# Side-chain changes in a minibinder against a Leuconostoc ImmA/IrrE peptidase

The target is an ImmA/IrrE family metallo-endopeptidase from Leuconostoc, or possibly one domain of it. The site is a mostly helical surface in the C-terminal half of the sequence, where hydrophobic side chains are bordered by polar and charged ones.

Target sequence: MKKIKVGGIDYELIAKENLEDKNESVWGFVEYESSKIYVRSNISRQKKLQTVIHESLHAMLHESGLDNYANDEKIVTPLSNMLHQFLKDNPSLLNELKQ

The starting minibinder, 82 residues long: SEEEFRRRLREIASRLGPEARDNAEAFANYLAGHGPEAKSALLEMFEVMLELKERGPSDPAEFRRLARRFDRAFARLFRALQ

A model of the two together, with the target as the first chain:
């Protein structure tokens, strides 16, 4: 019952061992209409985090009304990788936010 | 200019590491043909990342200022893409 709040909406985070989207094995995907983010459970912790950031970015852009970018992997992929590197390289950020 | 944008982006990315180099090429390809405001905004995002990596914030207030710079640049990027 894990949740990720995106734009004031709770997305359910669902971990599955053998995750597929349109008959392709995938690491994650998002369903906007049902507010669900799926993540493949049998991958490393770092890859799970990277995947959650990626799918959350799809959701963030969608909930901001930017669907022409939310559904464009050519911008979502590099942007999510940038965010992942930003957070990984600055672990003190989470500590500052807790205070 | 496009040449200056790509040169600076690649310079920052090489100092951030190989993952950033791949991301920089993806961004440059995506922003090809877009105006200078989108490119300027992306560069600012990369510059904040570089500043954090190489110097680090000296205190929590400096860290918050850098985070706000990143957030504002992110907003500028998408406004310019519209």

All structures here are modeled, so read every effect on binding as a prediction rather than a measurement.

At the start, binder helix 2 lies against target Pro78, helix 3 covers target Met82 and Phe86, and helix 4 runs from target Glu96 to Tyr69. Each mutant is built on and compared with the incumbent, meaning the best design so far.

## The ends and rim of the interface

Modeling suggests that with Q82L the binder loses affinity. Gln82, its last residue, rests against target Leu66. Leucine looks like a natural partner there, yet the mutant has no reliable bound arrangement, so contacts cannot explain the loss. Gln82 stays.

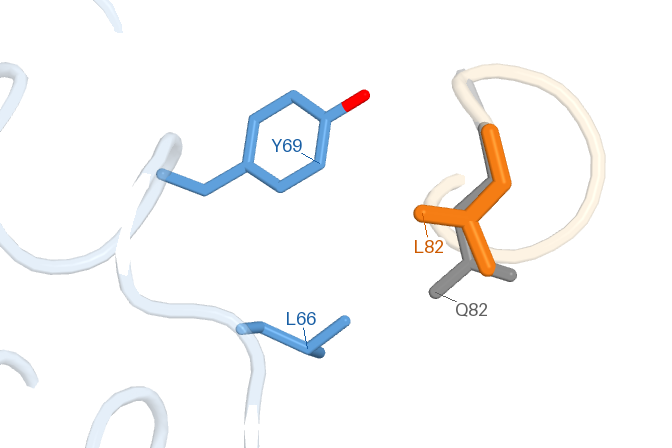
Q82L beside target Leu66 and Tyr69, with the old side chain in gray, the new one in orange and target residues in blue. Dashes in these pictures mark polar contacts in a single prediction; the text follows the consensus of the predictions, so the two can differ.

With F63R in place, predicted binding rises sharply. Phe63, early in binder helix 4, lies against target Leu93 and Glu96. Arginine gives up Leu93 but forms a salt bridge with Glu96 and a hydrogen bond to target Asn90, so a long polar side chain probably suits this edge better than a ring.

Contacts shift elsewhere too: binder His34 gains a hydrogen bond to target Tyr69 while the backbone of binder Leu81 loses one, so the benefit may not all be local. This mutant becomes the incumbent.

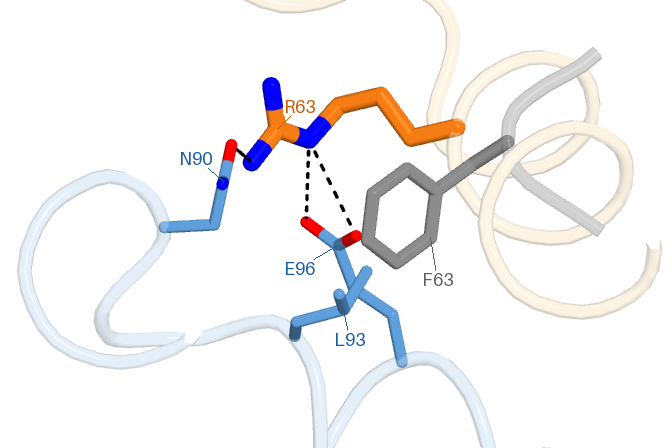
F63R with target Asn90, Leu93 and Glu96.

Bearing E19P, the binder is predicted to bind far less strongly. In the incumbent, Glu19 near the start of helix 2 only grazes target Gln85, yet the mutant cannot be placed with confidence. The cause may lie in the backbone, since a second proline directly after binder Pro18 could distort the start of the helix. Glu19 is kept.

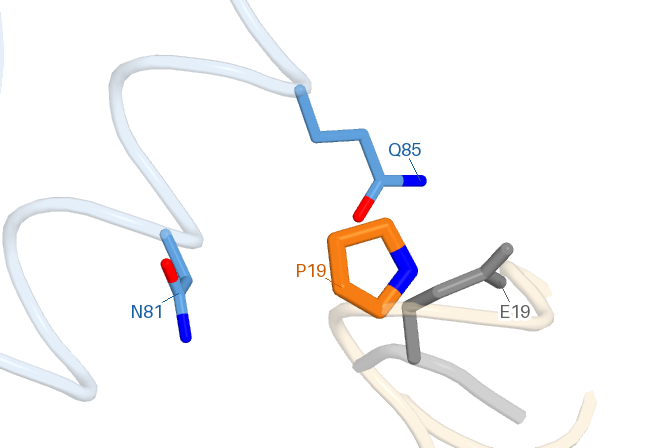
E19P near target Asn81 and Gln85.

## The target surface from Pro78 to Leu97

On making M49K, the binder loses much of its modeled affinity. Met49 in helix 3 fits against target Met82, Gln85 and Phe86, whereas the lysine version finds no convincing fit. Burying a charge in this largely nonpolar patch is probably costly, and the change is dropped.

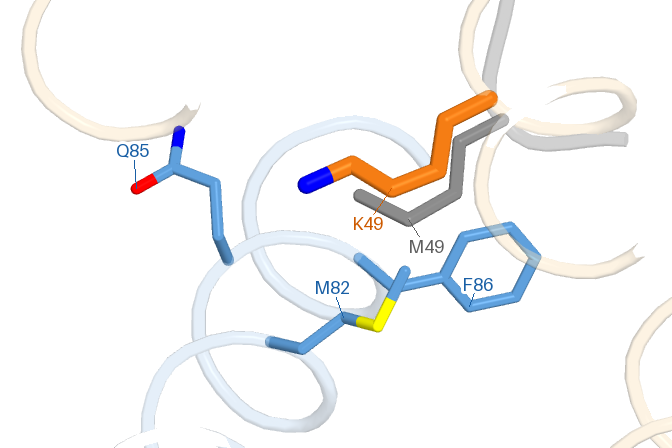
M49K with target Met82, Gln85 and Phe86.

With A67F, computed binding stays about level. Ala67 in binder helix 4 touches target Leu93 and Leu97, while phenylalanine reaches Phe86, Asn90, Leu93 and Glu96. The wider footprint brings no clear benefit, so the incumbent keeps alanine.

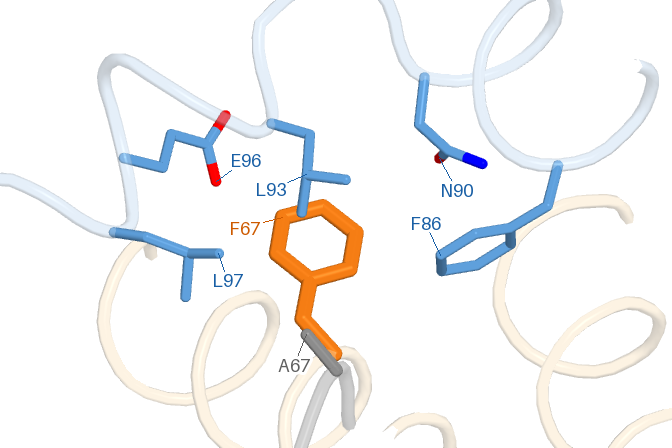
A67F among target Phe86, Asn90, Leu93, Glu96 and Leu97.

Carrying F46Y, the binder is expected to bind more strongly. This helix 3 residue sits on target Met82 with either ring, and the added hydroxyl has no evident partner on the target, so local contacts do not explain the gain.

Elsewhere, binder Asn23 gains a hydrogen bond to the backbone of target Pro78, and binder Leu81 reaches target Ile75. Binder Ala26 and Phe27 lose touch with Pro78 and Ile75, respectively, which hints at a small reseating. Tyr46 joins Arg63 in the incumbent.

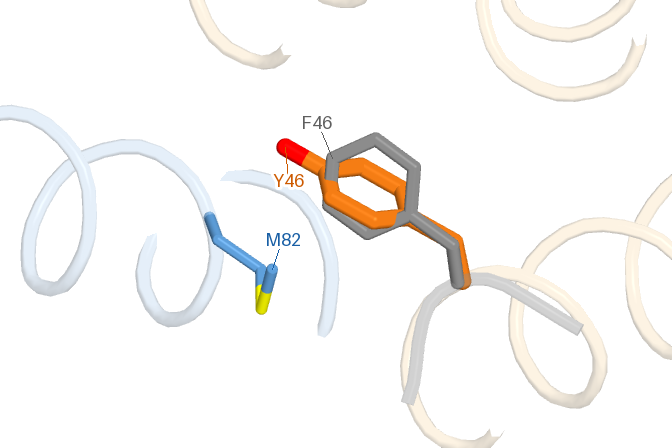
F46Y against target Met82.

Modeling indicates that N23L costs the binder a great deal of affinity. Asn23 in helix 2 nestles against target Pro78 and Asn81, hydrogen bonding to Asn81 and to the proline's backbone. Leucine is similar in size, but its side chain can make neither bond, which may be why no dependable complex emerges. Asn23 stays.

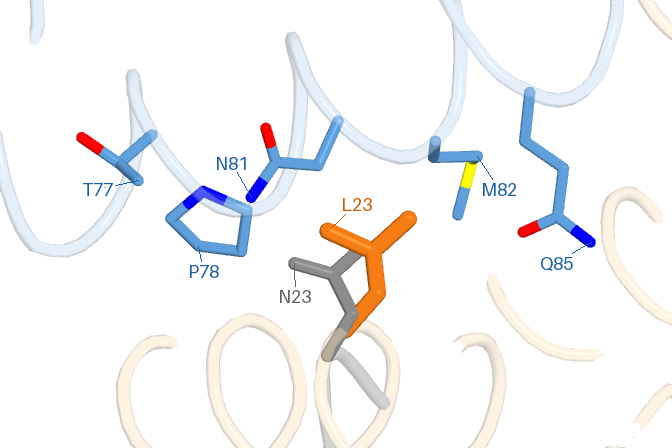
N23L, overlaid on the incumbent's pose, with target Pro78, Asn81 and their neighbors.

With M49I in place, predicted binding falls steeply. The binder no longer has a well-defined position, where Met49 had bridged target Met82, Gln85 and Phe86. Isoleucine is uncharged, so charge alone cannot account for both losses here. The spot seems to need a side chain that is nonpolar as well as long and flexible, and methionine remains.

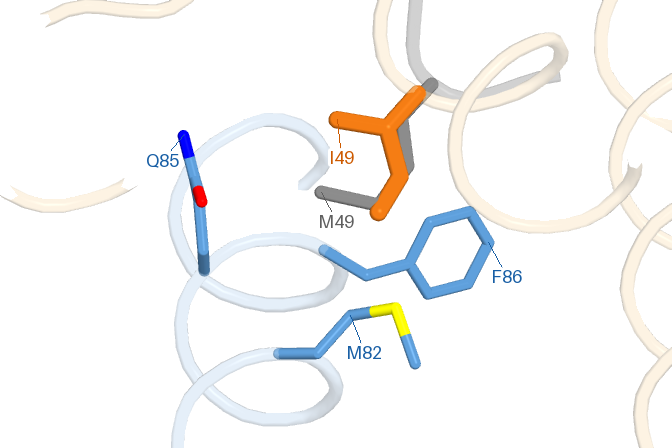
M49I with target Met82, Gln85 and Phe86.

## The hydrophobic faces of binder helices 3 and 4

Bearing F74L, the binder has about the same predicted binding strength. Phe74 in helix 4 contacts target Leu57, Met60, Leu79 and Leu83. Leucine keeps only Leu79, while binder Phe78 picks up target Leu66. A smaller hydrophobic residue apparently suffices, but it offers no advantage and Phe74 stays.

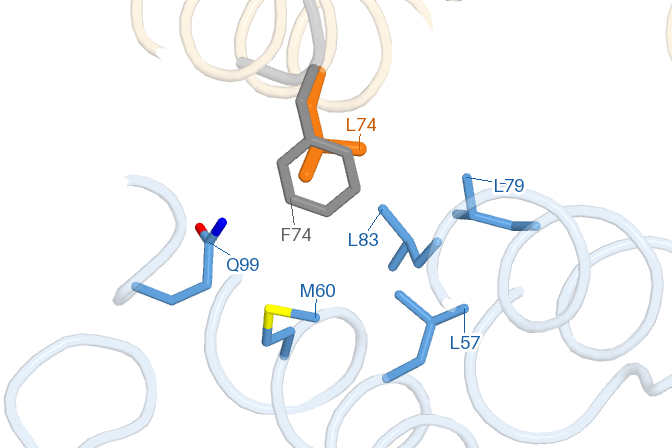
F74L among target Leu57, Met60, Leu79 and Leu83.

The models suggest that F78Y lowers affinity. Phe78, late in binder helix 4, presses on target Met60 and Leu61. Tyrosine keeps both and adds a hydrogen bond to target Ser64. However, binder Tyr30 loses its hydrogen bond to target Asp72, and binder Phe74 loses target Leu57 and Leu83. Accommodating the hydroxyl may cost more than its bond returns, and the change is not kept.

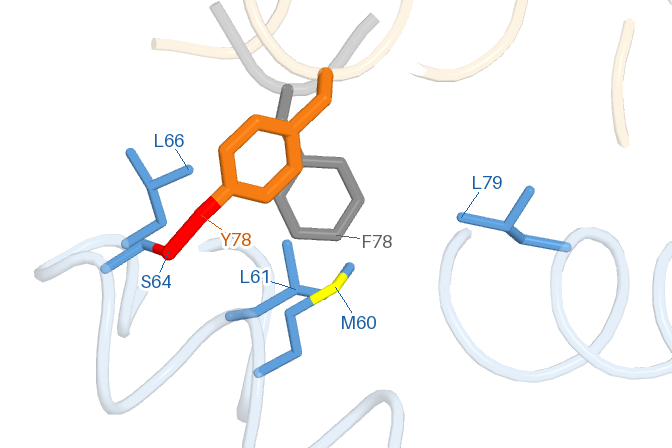
F78Y with target Met60, Leu61, Ser64, Leu66 and Leu79.

With L52V, modeled binding falls. Leu52 in binder helix 3 touches target Phe86 and Asn90, but the shorter valine reaches only Asn90. Binder Val48 now meets Phe86, apparently without making up the difference. Leucine is retained.

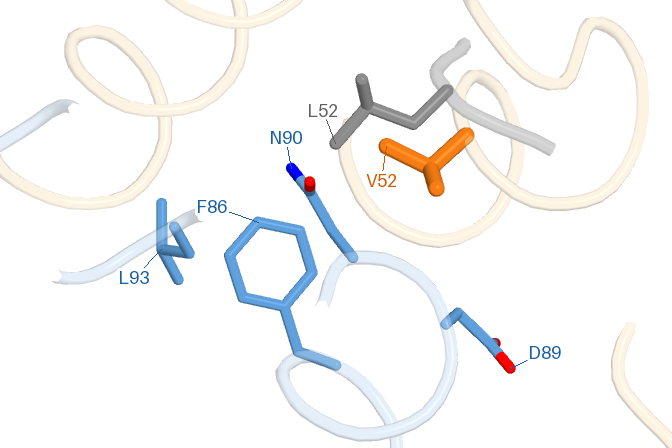
L52V near target Phe86, Asp89, Asn90 and Leu93.

Carrying M49I/P60G/F70V, the binder is predicted to bind much more weakly. In the incumbent, Met49 covers target Met82, Gln85 and Phe86, Pro60 just brushes target Glu96, and Phe70 lies on target Leu83 and Phe86. The mutant has no trustworthy placement and is set aside. M49I is very damaging by itself, so this says little about the two helix 4 changes.

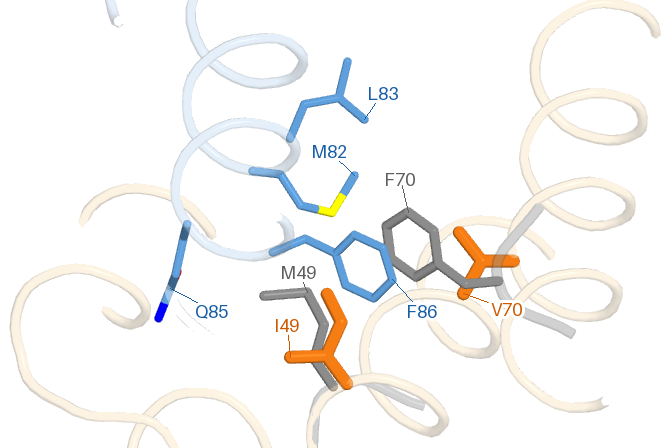
M49I and F70V with target Met82, Leu83, Gln85 and Phe86.

## Along binder helices 2 and 4

Modeling suggests that with F27L/A67F/F70W the binder gains affinity. In helix 2, Leu27 keeps the old ring's contacts with target Pro78 and Leu79 but releases Met82. In helix 4, Trp70 keeps target Leu83 and Phe86 and adds that same Met82. Binder Phe67 trades alanine's contact with target Leu97 for Phe86, Asn90 and Glu96, retaining Leu93.

The smaller residue at 27 may make room for the larger one at 70. Still, no single change can take the credit, and A67F alone is neutral in an earlier background. All three enter the incumbent.

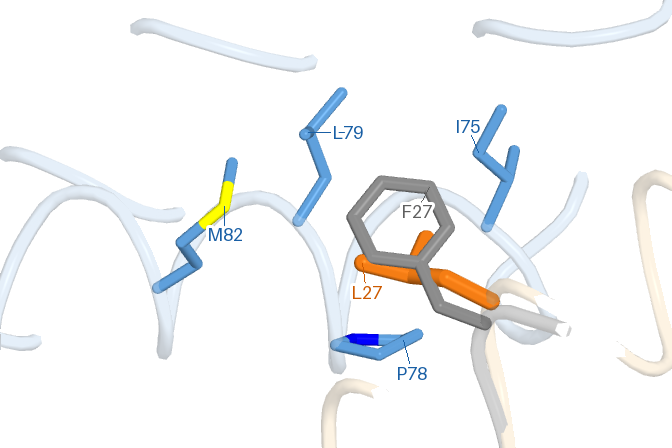
F27L with target Ile75, Pro78, Leu79 and Met82.

With R64E/W70F/L81A in helix 4, predicted binding drops. Binder Arg64 leans on target Glu96, whereas glutamate hardly reaches it and brings a like charge. Phe70 touches the same target residues as Trp70, with a smaller ring. Ala81 loses leucine's contact with target Leu66, though it stays on Tyr69 and gains a backbone hydrogen bond to it. Repulsion or thinner packing could be responsible, but the changes cannot be separated, and none is kept.

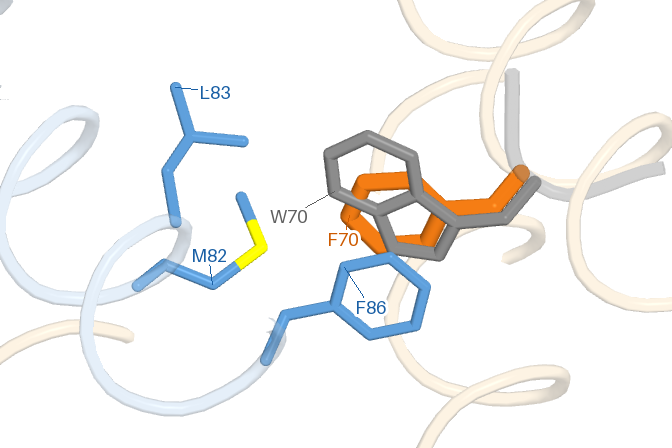
W70F against target Met82, Leu83 and Phe86.

Bearing N23F/F67R/F78A, the binder is expected to bind far less strongly, and no credible complex is found. Binder Asn23 gives up the amide that bonds to target Asn81, and a charged side chain replaces the ring beside target Phe86 and Leu93. Also gone is the Phe78 ring that covers target Leu57, Met60, Leu61 and Ser64. N23L makes position 23 a suspect, but any of these could contribute. The incumbent stands.

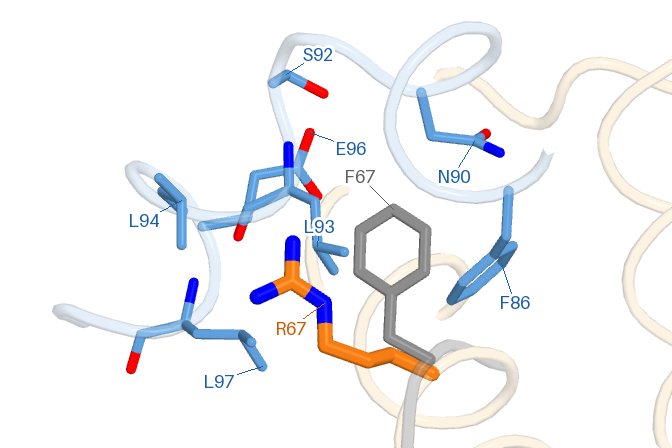
F67R, overlaid on the incumbent's pose, with target Phe86, Asn90, Leu93, Glu96 and their neighbors.

In the models, the binder roughly retains its affinity with F67W. Like phenylalanine, tryptophan touches target Phe86, Leu93 and Glu96, but it swaps Asn90 for Ser92. Binder Arg63 also loses its salt bridge to Glu96, so either the larger ring compensates or that bridge is only part of arginine's value. Phe67 stays.

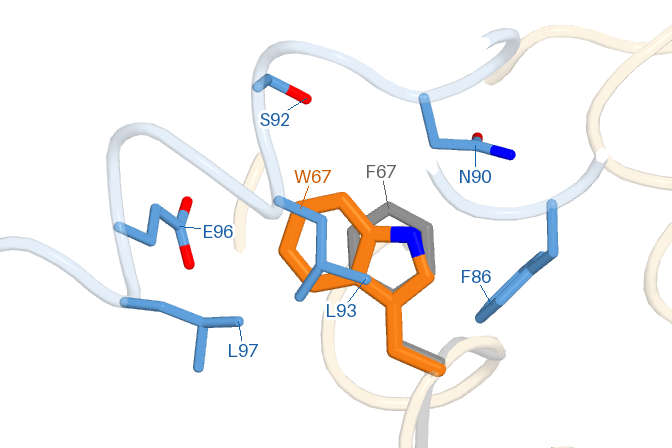
F67W among target Phe86, Asn90, Ser92, Leu93 and Glu96.

With F67I in place, computed binding again holds about level. Isoleucine keeps target Leu93 and Glu96, loses Phe86 and Asn90, and gains Leu97. This binder position appears to accept nonpolar side chains of quite different sizes, and the incumbent is unchanged.

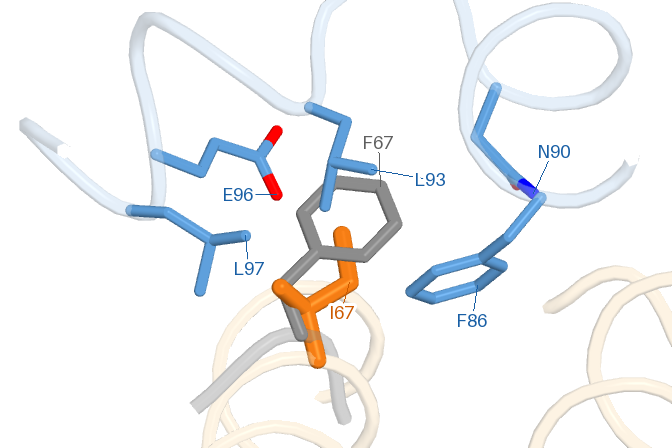
F67I among target Phe86, Asn90, Leu93, Glu96 and Leu97.

## The interface as a whole

The best design overall carries F27L/F46Y/F63R/A67F/F70W. It is predicted to bind far better than the start, and its interface is modeled with confidence.

Final sequence: SEEEFRRRLREIASRLGPEARDNAEALANYLAGHGPEAKSALLEMYEVMLELKERGPSDPAERRRLFRRWDRAFARLFRALQ

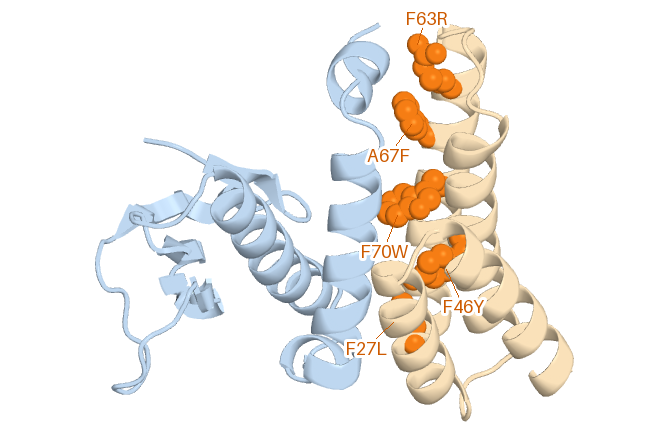
The final complex, with the target in pale blue, the binder in pale orange and the side chains that differ from the start as orange spheres.

The predictions favor a binder that covers target Met82 and Phe86 with well-fitted hydrophobic side chains: flexible methionine at 49, leucine rather than valine at 52, and tyrosine rather than phenylalanine at 46. Binder Leu27, Phe67 and Trp70 are favored as a set. Over target Met60 and Leu61, binder position 78 does better with phenylalanine than with tyrosine.

Around that core, the models prefer polar partners, with binder Asn23 facing target Asn81, Arg63 near target Glu96, and glutamine at the binder's C-terminus. Binder positions 67 and 74 tolerate the nonpolar alternatives tried, so extra contacts there need not improve predicted binding. The changes to avoid are lysine or isoleucine at 49, leucine at 23 or 82, proline at 19, valine at 52 and tyrosine at 78.